Scientist: The target is an XAC0095 family protein from Lysobacter.

Target sequence: MRNGPRSTETTPPNSNYLLPLAAHVSLQHTRDHLRLLTQLSEGRSENDRDEIVISADALADTFSRIAEELDDVLACVQRVTA

Starting minibinder: SARREYYKRLFLALIAFLRLRLGIEDTPRLRRQIADVLRGIDEGAEEAEIEYVFRVDGRPEALRIILTSDGILRIKPYYISEEEYRRRLQ

Predicted complex (target, then binder):
Amino acid sequence: MRNGPRSTETTPPNSNYLLPLAAHVSLQHTRDHLRLLTQLSEGRSENDRDEIVISADALADTFSRIAEELDDVLACVQRVTA
Amino acid sequence: SARREYYKRLFLALIAFLRLRLGIEDTPRLRRQIADVLRGIDEGAEEAEIEYVFRVDGRPEALRIILTSDGILRIKPYYISEEEYRRRLQ
């Protein structure tokens, strides 16, 4: 008697991932955070030759904050096996 | 180290800021010049300054960037002549 192929347990659907609800909400927050930063940037781009003065610390933290939020979302993603 | 990681974050954030805020492409030449300003401060200078030349819609510009040891970035784009652009690019 031949059991079903053992390989069926090792061939999960490609590209199938589960994003839990809490992580999905966090991803939406991250998207909205980026949209806010974009709006703040757009207010100074037209015909503006004035000097831009910013804190280096604030700048360094802005993008790393976004990257950390996305890392947290990706950590919640679960591979779905059939 | 925390110091090295801080400057890595600042380097990447400044490159991204210049792209998003001013439309300046991320190029090896830009990266080298940004790294130069950060290295100057990391090595103990009270102020580091660079200028980077680029074009927008065919018009030559320069970007003046100053970082002071107290953590203030000053960034100013300004127009330059075609002759000045060629001189600075070479």
């Amino acid at each position: 008697m031949r059991n079903g192929p053992r390989s069926t347990e090792t061939t999960p659907p490609n590209s199938n991932y589960l994003l839990p609800l809490a992580a999905h909400v966090s991803l939406q927050h991250t998207r909205d955070h980026l949209r806010l930063l974009t709006q703040l940037s757009e207010g100074r781009s037209e015909n503006d030759r004035d000097e831009i003065v910013i804190s280096a610390d604030a700048l360094a933290d802005t993008f790393s904050r976004i990257a950390e939020e996305l890392d947290d979302v990706l950590a919640c993603v679960q591979r779905v096996t059939a | 180290s925390a110091r090295r990681e801080y400057y890595k974050r600042l380097f990447l954030a400044l490159i991204a800021f210049l792209r998003l805020r001013l439309g300046i492409e991320d190029t090896p030449r830009l990266r080298r010049q940004i790294a130069d300003v950060l290295r100057g401060i990391d090595e103990g200078a009270e102020e580091a300054e660079i200028e980077y030349v680029f074009r927008v819609d065919g018009r030559p510009e320069a970007l003046r960037i100053i970082l002071t040891s107290d953590g203030i970035l000053r960034i100013k784009p300004y127009y330059i002549s075609e002759e000045e652009y060629r001189r600075r690019l070479q």

Colleague: The structures and binding effects here, however plausible, are predictions rather than measurements.

Scientist: In the binder's first helix, Leu10 rests against the target's Ala56, Leu59 and Ala60. What does Leu10Val do?

Colleague: Predicted affinity is higher, so this mutant becomes the parent sequence. Valine keeps only the Ala56 contact. A shorter side chain may let the two helices settle together more comfortably.

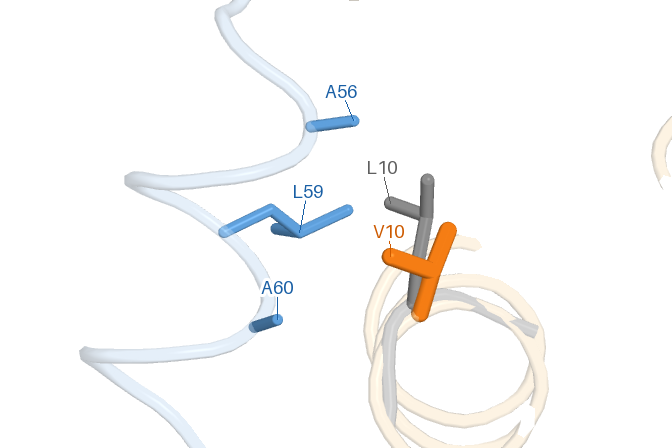
Leu10Val, with the old side chain in gray, the new one in orange, and target Ala56, Leu59 and Ala60 in blue. These views use one predicted model apiece and draw its polar contacts as dashes; the description keeps to bonds found in a majority of the models.

Scientist: Along that helix, Arg21 hydrogen-bonds to the backbone of target Ser41 and touches Glu42 and Ile52. What about Arg21Leu?

Colleague: Predicted affinity is far lower, and no reliable binding arrangement emerges. Leucine cannot make that hydrogen bond, and its greasy bulk may suit this largely polar spot poorly.

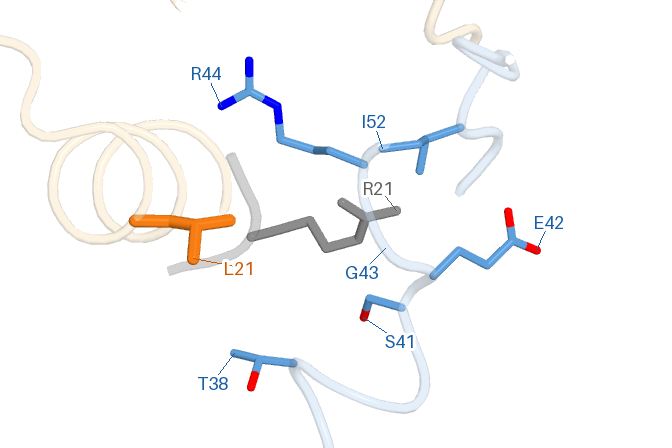
Arg21Leu, overlaid on the parent's pose, near target Thr38, Ser41, Glu42 and Ile52.

Scientist: Next door, Leu20 touches target Phe63. How does Leu20Trp fare?

Colleague: It has much lower predicted affinity, with no dependable placement of the binder. Tryptophan is probably too large for the space.

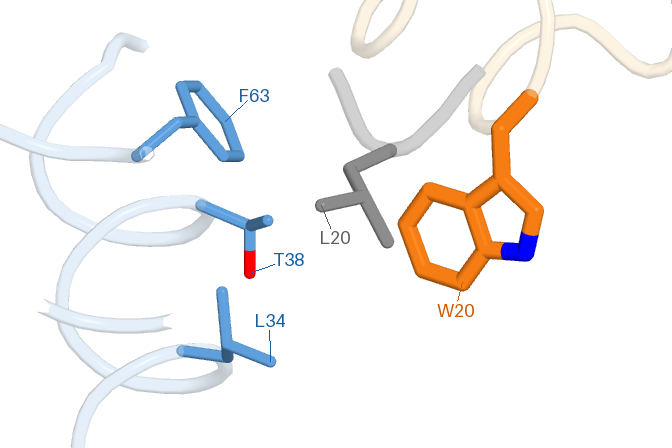
Leu20Trp, overlaid on the parent's pose, with target Leu34, Thr38 and Phe63.

Scientist: And Ala13Gly/Val56Lys? The binder's helical Ala13 touches target Leu59 and Phe63, while Val56, on its first strand, has no consistent partner.

Colleague: For this pair, predicted affinity is lower. The binder shifts, Gly13 loses alanine's contacts, and Lys56 forms a salt bridge with target Glu42. This mutant alone cannot separate the two effects.

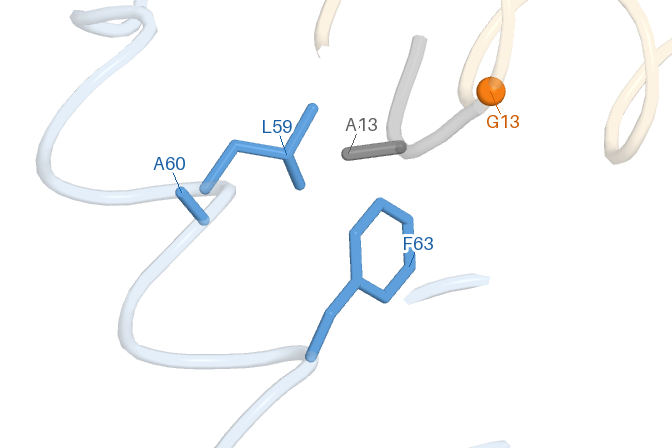
Ala13Gly in the double mutant, with target Leu59, Ala60 and Phe63.

Scientist: What about Ala13Gly alone, removing the methyl that meets target Leu59 and Phe63?

Colleague: Predicted affinity is far lower than the parent's, and the complex becomes uncertain. Glycine likely costs both packing and helix stability. The double mutant suffers less, suggesting that Lys56 partly compensates.

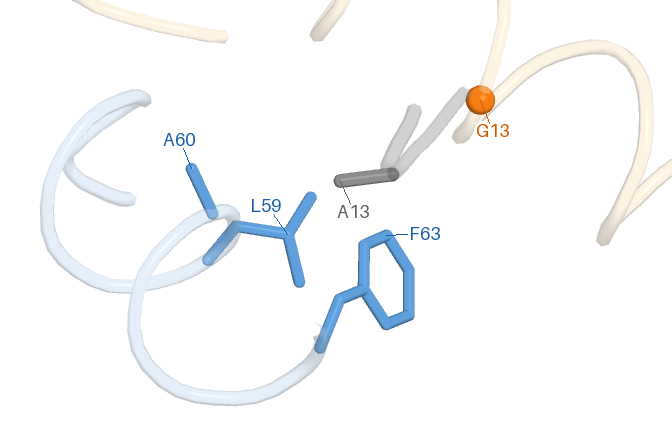
Ala13Gly alone, with target Leu59, Ala60 and Phe63.

Scientist: Consider Val56Lys/Leu73Phe. Val56 still has no regular contact. Leu73, on the binder's third strand, pairs its backbone with target Ile54 and touches both Ile54 and Ala56.

Colleague: This gives higher predicted affinity, and both mutations join the parent sequence. In a shifted pose, Lys56 bridges to target Glu42, while Phe73 keeps leucine's contacts and also reaches Leu59. Charge pairing and fuller hydrophobic packing may both contribute.

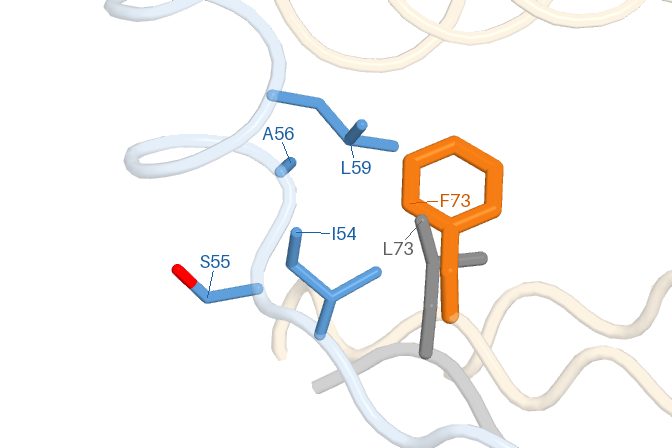
Leu73Phe with target Ile54, Ser55, Ala56 and Leu59.

Scientist: Ala45 sits in a binder loop without lasting target contact. What does Ala45Ser do?

Colleague: Predicted affinity is about unchanged, so alanine stays. The pose shifts, but serine finds no partner either, which probably explains the indifference.

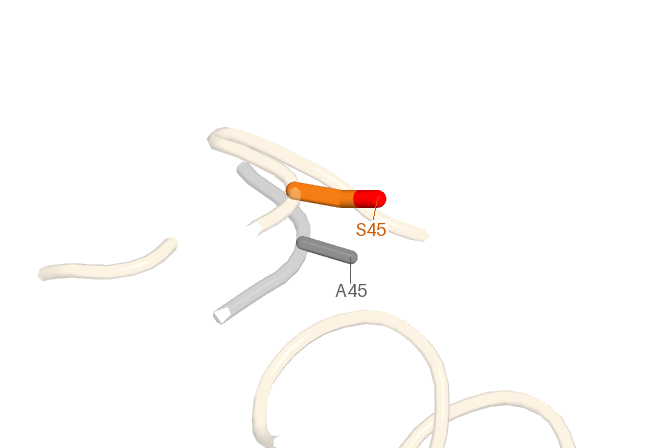
Ala45Ser, with the parent overlaid on the new pose and no target residue near enough to draw.

Scientist: On the third strand, Lys76 touches target Glu51 and hydrogen-bonds to the Arg49 backbone. And Lys76Arg?

Colleague: Predicted affinity is much the same, and lysine remains. Arginine makes a salt bridge with target Glu51 and touches Asp48, while several contacts with Arg49 disappear. Either positive side chain seems to suit this acidic stretch.

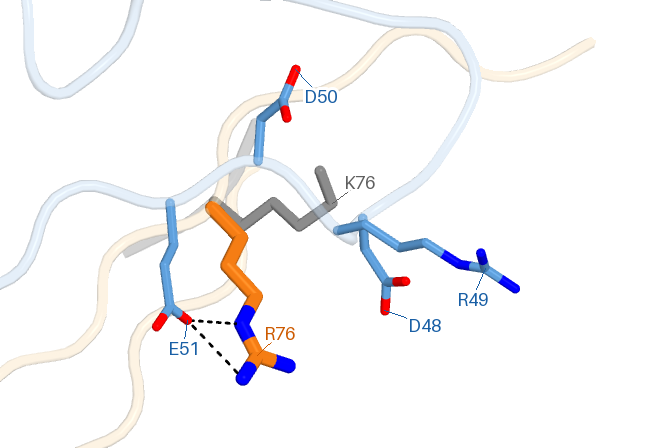
Lys76Arg with target Asp48, Arg49, Asp50 and Glu51.

Scientist: What of Leu14Glu/Lys56Glu? Helical Leu14 lies against target Leu59 and Phe63, and Lys56 pairs with target Glu42.

Colleague: Predicted affinity is far lower, with no trustworthy pose. One carboxylate would face hydrophobic residues and the other a like charge, so either could be responsible.

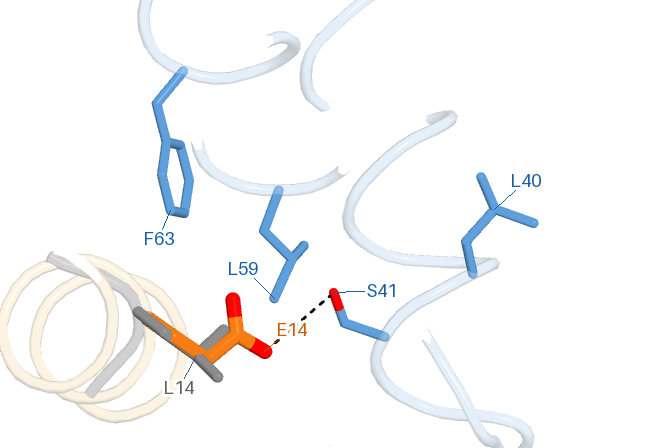
Leu14Glu with target Leu40, Ser41, Leu59 and Phe63.

Scientist: How about Lys76Glu, replacing the lysine that meets target Glu51 and the Arg49 backbone?

Colleague: The result is much lower predicted affinity. Glu76 holds no consistent contact, probably because the target's nearby acids repel it. Contacts with Arg49 vanish too, but the arginine mutant loses those harmlessly, so charge is the likelier cause.

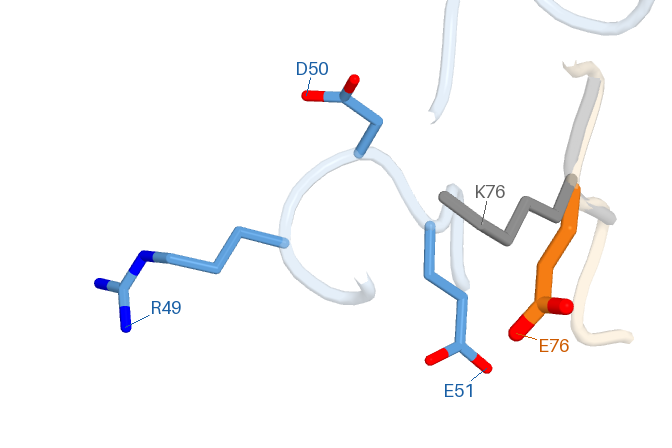
Lys76Glu with target Arg49, Asp50 and Glu51.

Scientist: And Lys56His, at the salt bridge to target Glu42?

Colleague: Predicted affinity comes out lower. Histidine hydrogen-bonds to target Arg44 instead. Being shorter and mostly neutral, it apparently cannot replace lysine's charge pairing.

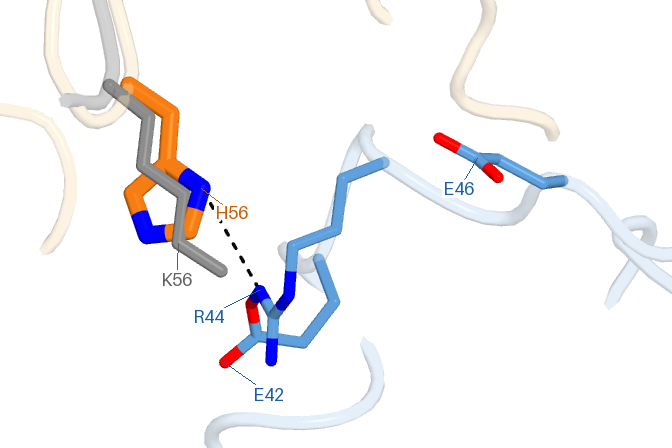
Lys56His with target Glu42, Arg44 and Glu46.

Scientist: What happens with Leu14Lys, where leucine meets target Leu59 and Phe63?

Colleague: Predicted affinity is far lower, and the binder has no convincing placement. Burying a charge among hydrophobic residues is likely costly, which also fits the mutant containing Glu14.

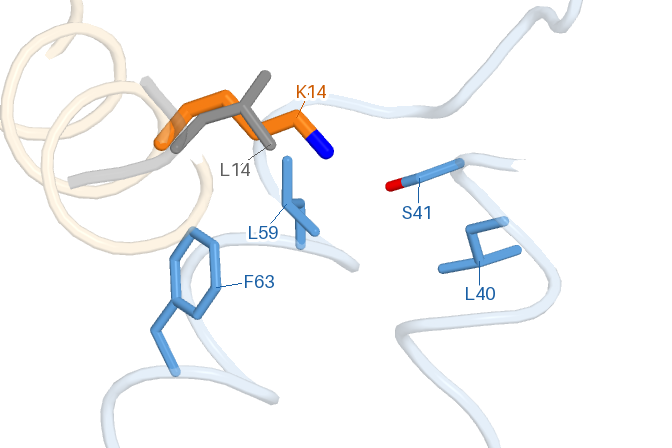
Leu14Lys with target Leu40, Ser41, Leu59 and Phe63.

Scientist: Early in the first helix, Tyr6 hydrogen-bonds to target Asp57 and touches Ala60. What about Tyr6Val?

Colleague: That has lower predicted affinity. Valine only grazes those two residues, presumably lacking both the reach and the hydroxyl they call for.

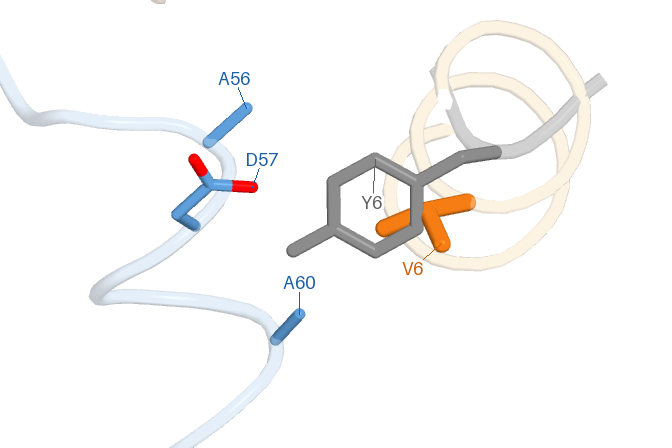
Tyr6Val with target Ala56, Asp57 and Ala60.

Scientist: Take Leu14Phe/Tyr79Phe. Leu14 contacts target Leu59 and Phe63, while Tyr79, on the third strand, hydrogen-bonds to target Glu46 and leans on Arg49.

Colleague: Together they give lower predicted affinity. Phe14 adds a contact with target Leu40, while Phe79 loses the hydrogen bond and lies along target Gly43, Arg44 and Ser45. Crowding at position 14 or the missing hydroxyl could be the cause.

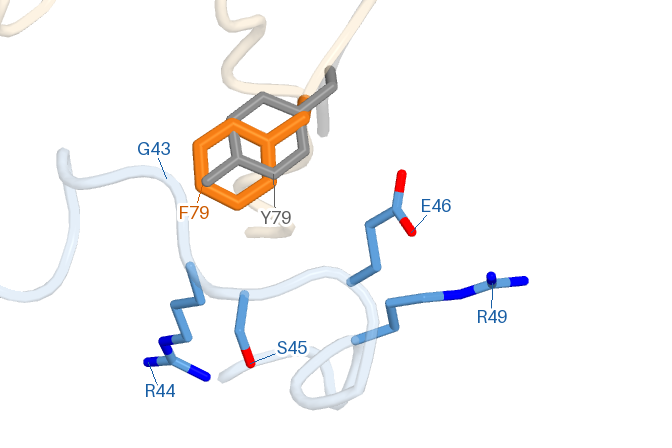
Tyr79Phe with target Gly43, Arg44, Ser45, Glu46 and Arg49.

Scientist: In the current parent sequence, Arg21 touches target Thr38 and forms a salt bridge with Glu42. What does Arg21Ala do?

Colleague: Predicted affinity is higher, and the mutation is kept. Alanine scarcely reaches Thr38, but binder Phe17 gains target Leu34, and binder Arg59 pairs with target Glu46. A small residue may allow closer seating where leucine's bulk does not. The leucine mutant also lacks Lys56 to engage Glu42, however, so the comparison is imperfect.

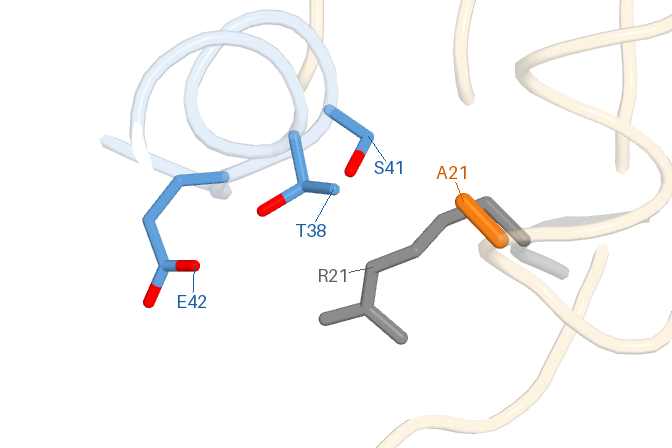
Arg21Ala with target Thr38, Ser41 and Glu42.

Scientist: Its helical neighbour Leu22 rests on target Ser41. And Leu22Asp?

Colleague: This mutant has higher predicted affinity and becomes the parent sequence. Asp22 hydrogen-bonds to Ser41. Binder Phe54 now touches that serine too, and Lys56 bonds to it and to the backbone of target Thr38, although the Arg59 salt bridge is lost. A polar partner seems to suit the serine better.

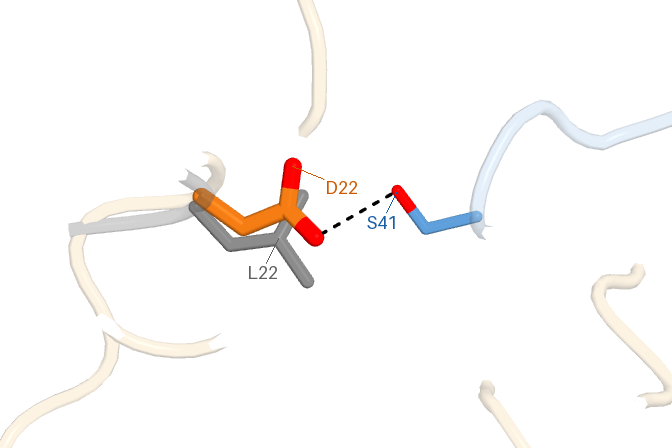
Leu22Asp with target Ser41.

Scientist: Which design is best overall?

Colleague: Leu10Val/Arg21Ala/Leu22Asp/Val56Lys/Leu73Phe, with far higher predicted affinity than the start and a confidently modelled interface.

Its sequence: SARREYYKRVFLALIAFLRLADGIEDTPRLRRQIADVLRGIDEGAEEAEIEYVFRKDGRPEALRIILTSDGIFRIKPYYISEEEYRRRLQ

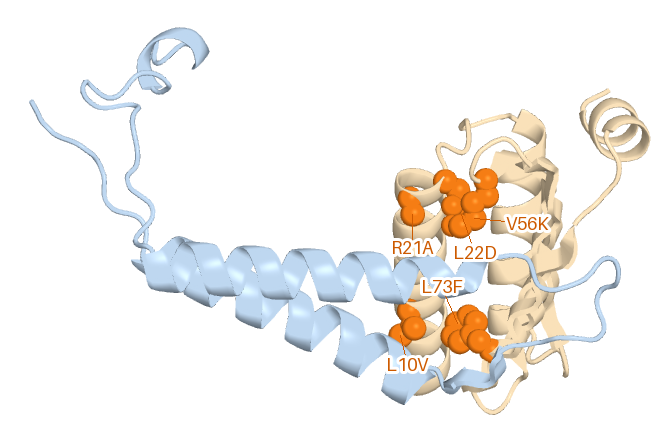
The final complex, with the target in pale blue, the binder in pale orange, and side chains that differ from the start as orange spheres.

Scientist: So what does this target want from a binder?

Colleague: The predictions favor a hydrophobic helix face of carefully matched size against target Ala56, Leu59 and Phe63. Binder Val10, Ala13 and Leu14 supply it, with Phe17 extending to target Leu34 and Leu37. Alongside, binder Gly71, Phe73 and Ile75 pair their backbones with target Ala56, Ile54 and Ile52.

Around that core, they favor complementary polar groups: Tyr6 for target Asp57, Asp22 for Ser41, Lys56 for Glu42, and lysine or arginine at 76 for Glu51. With Lys56 present, alanine is preferred to arginine at binder position 21.

They disfavor glycine at binder position 13, charge at 14, tryptophan at 20, leucine at 21 and an acid at 76, as well as trading Tyr6 or Lys56 for shorter residues that miss their partners.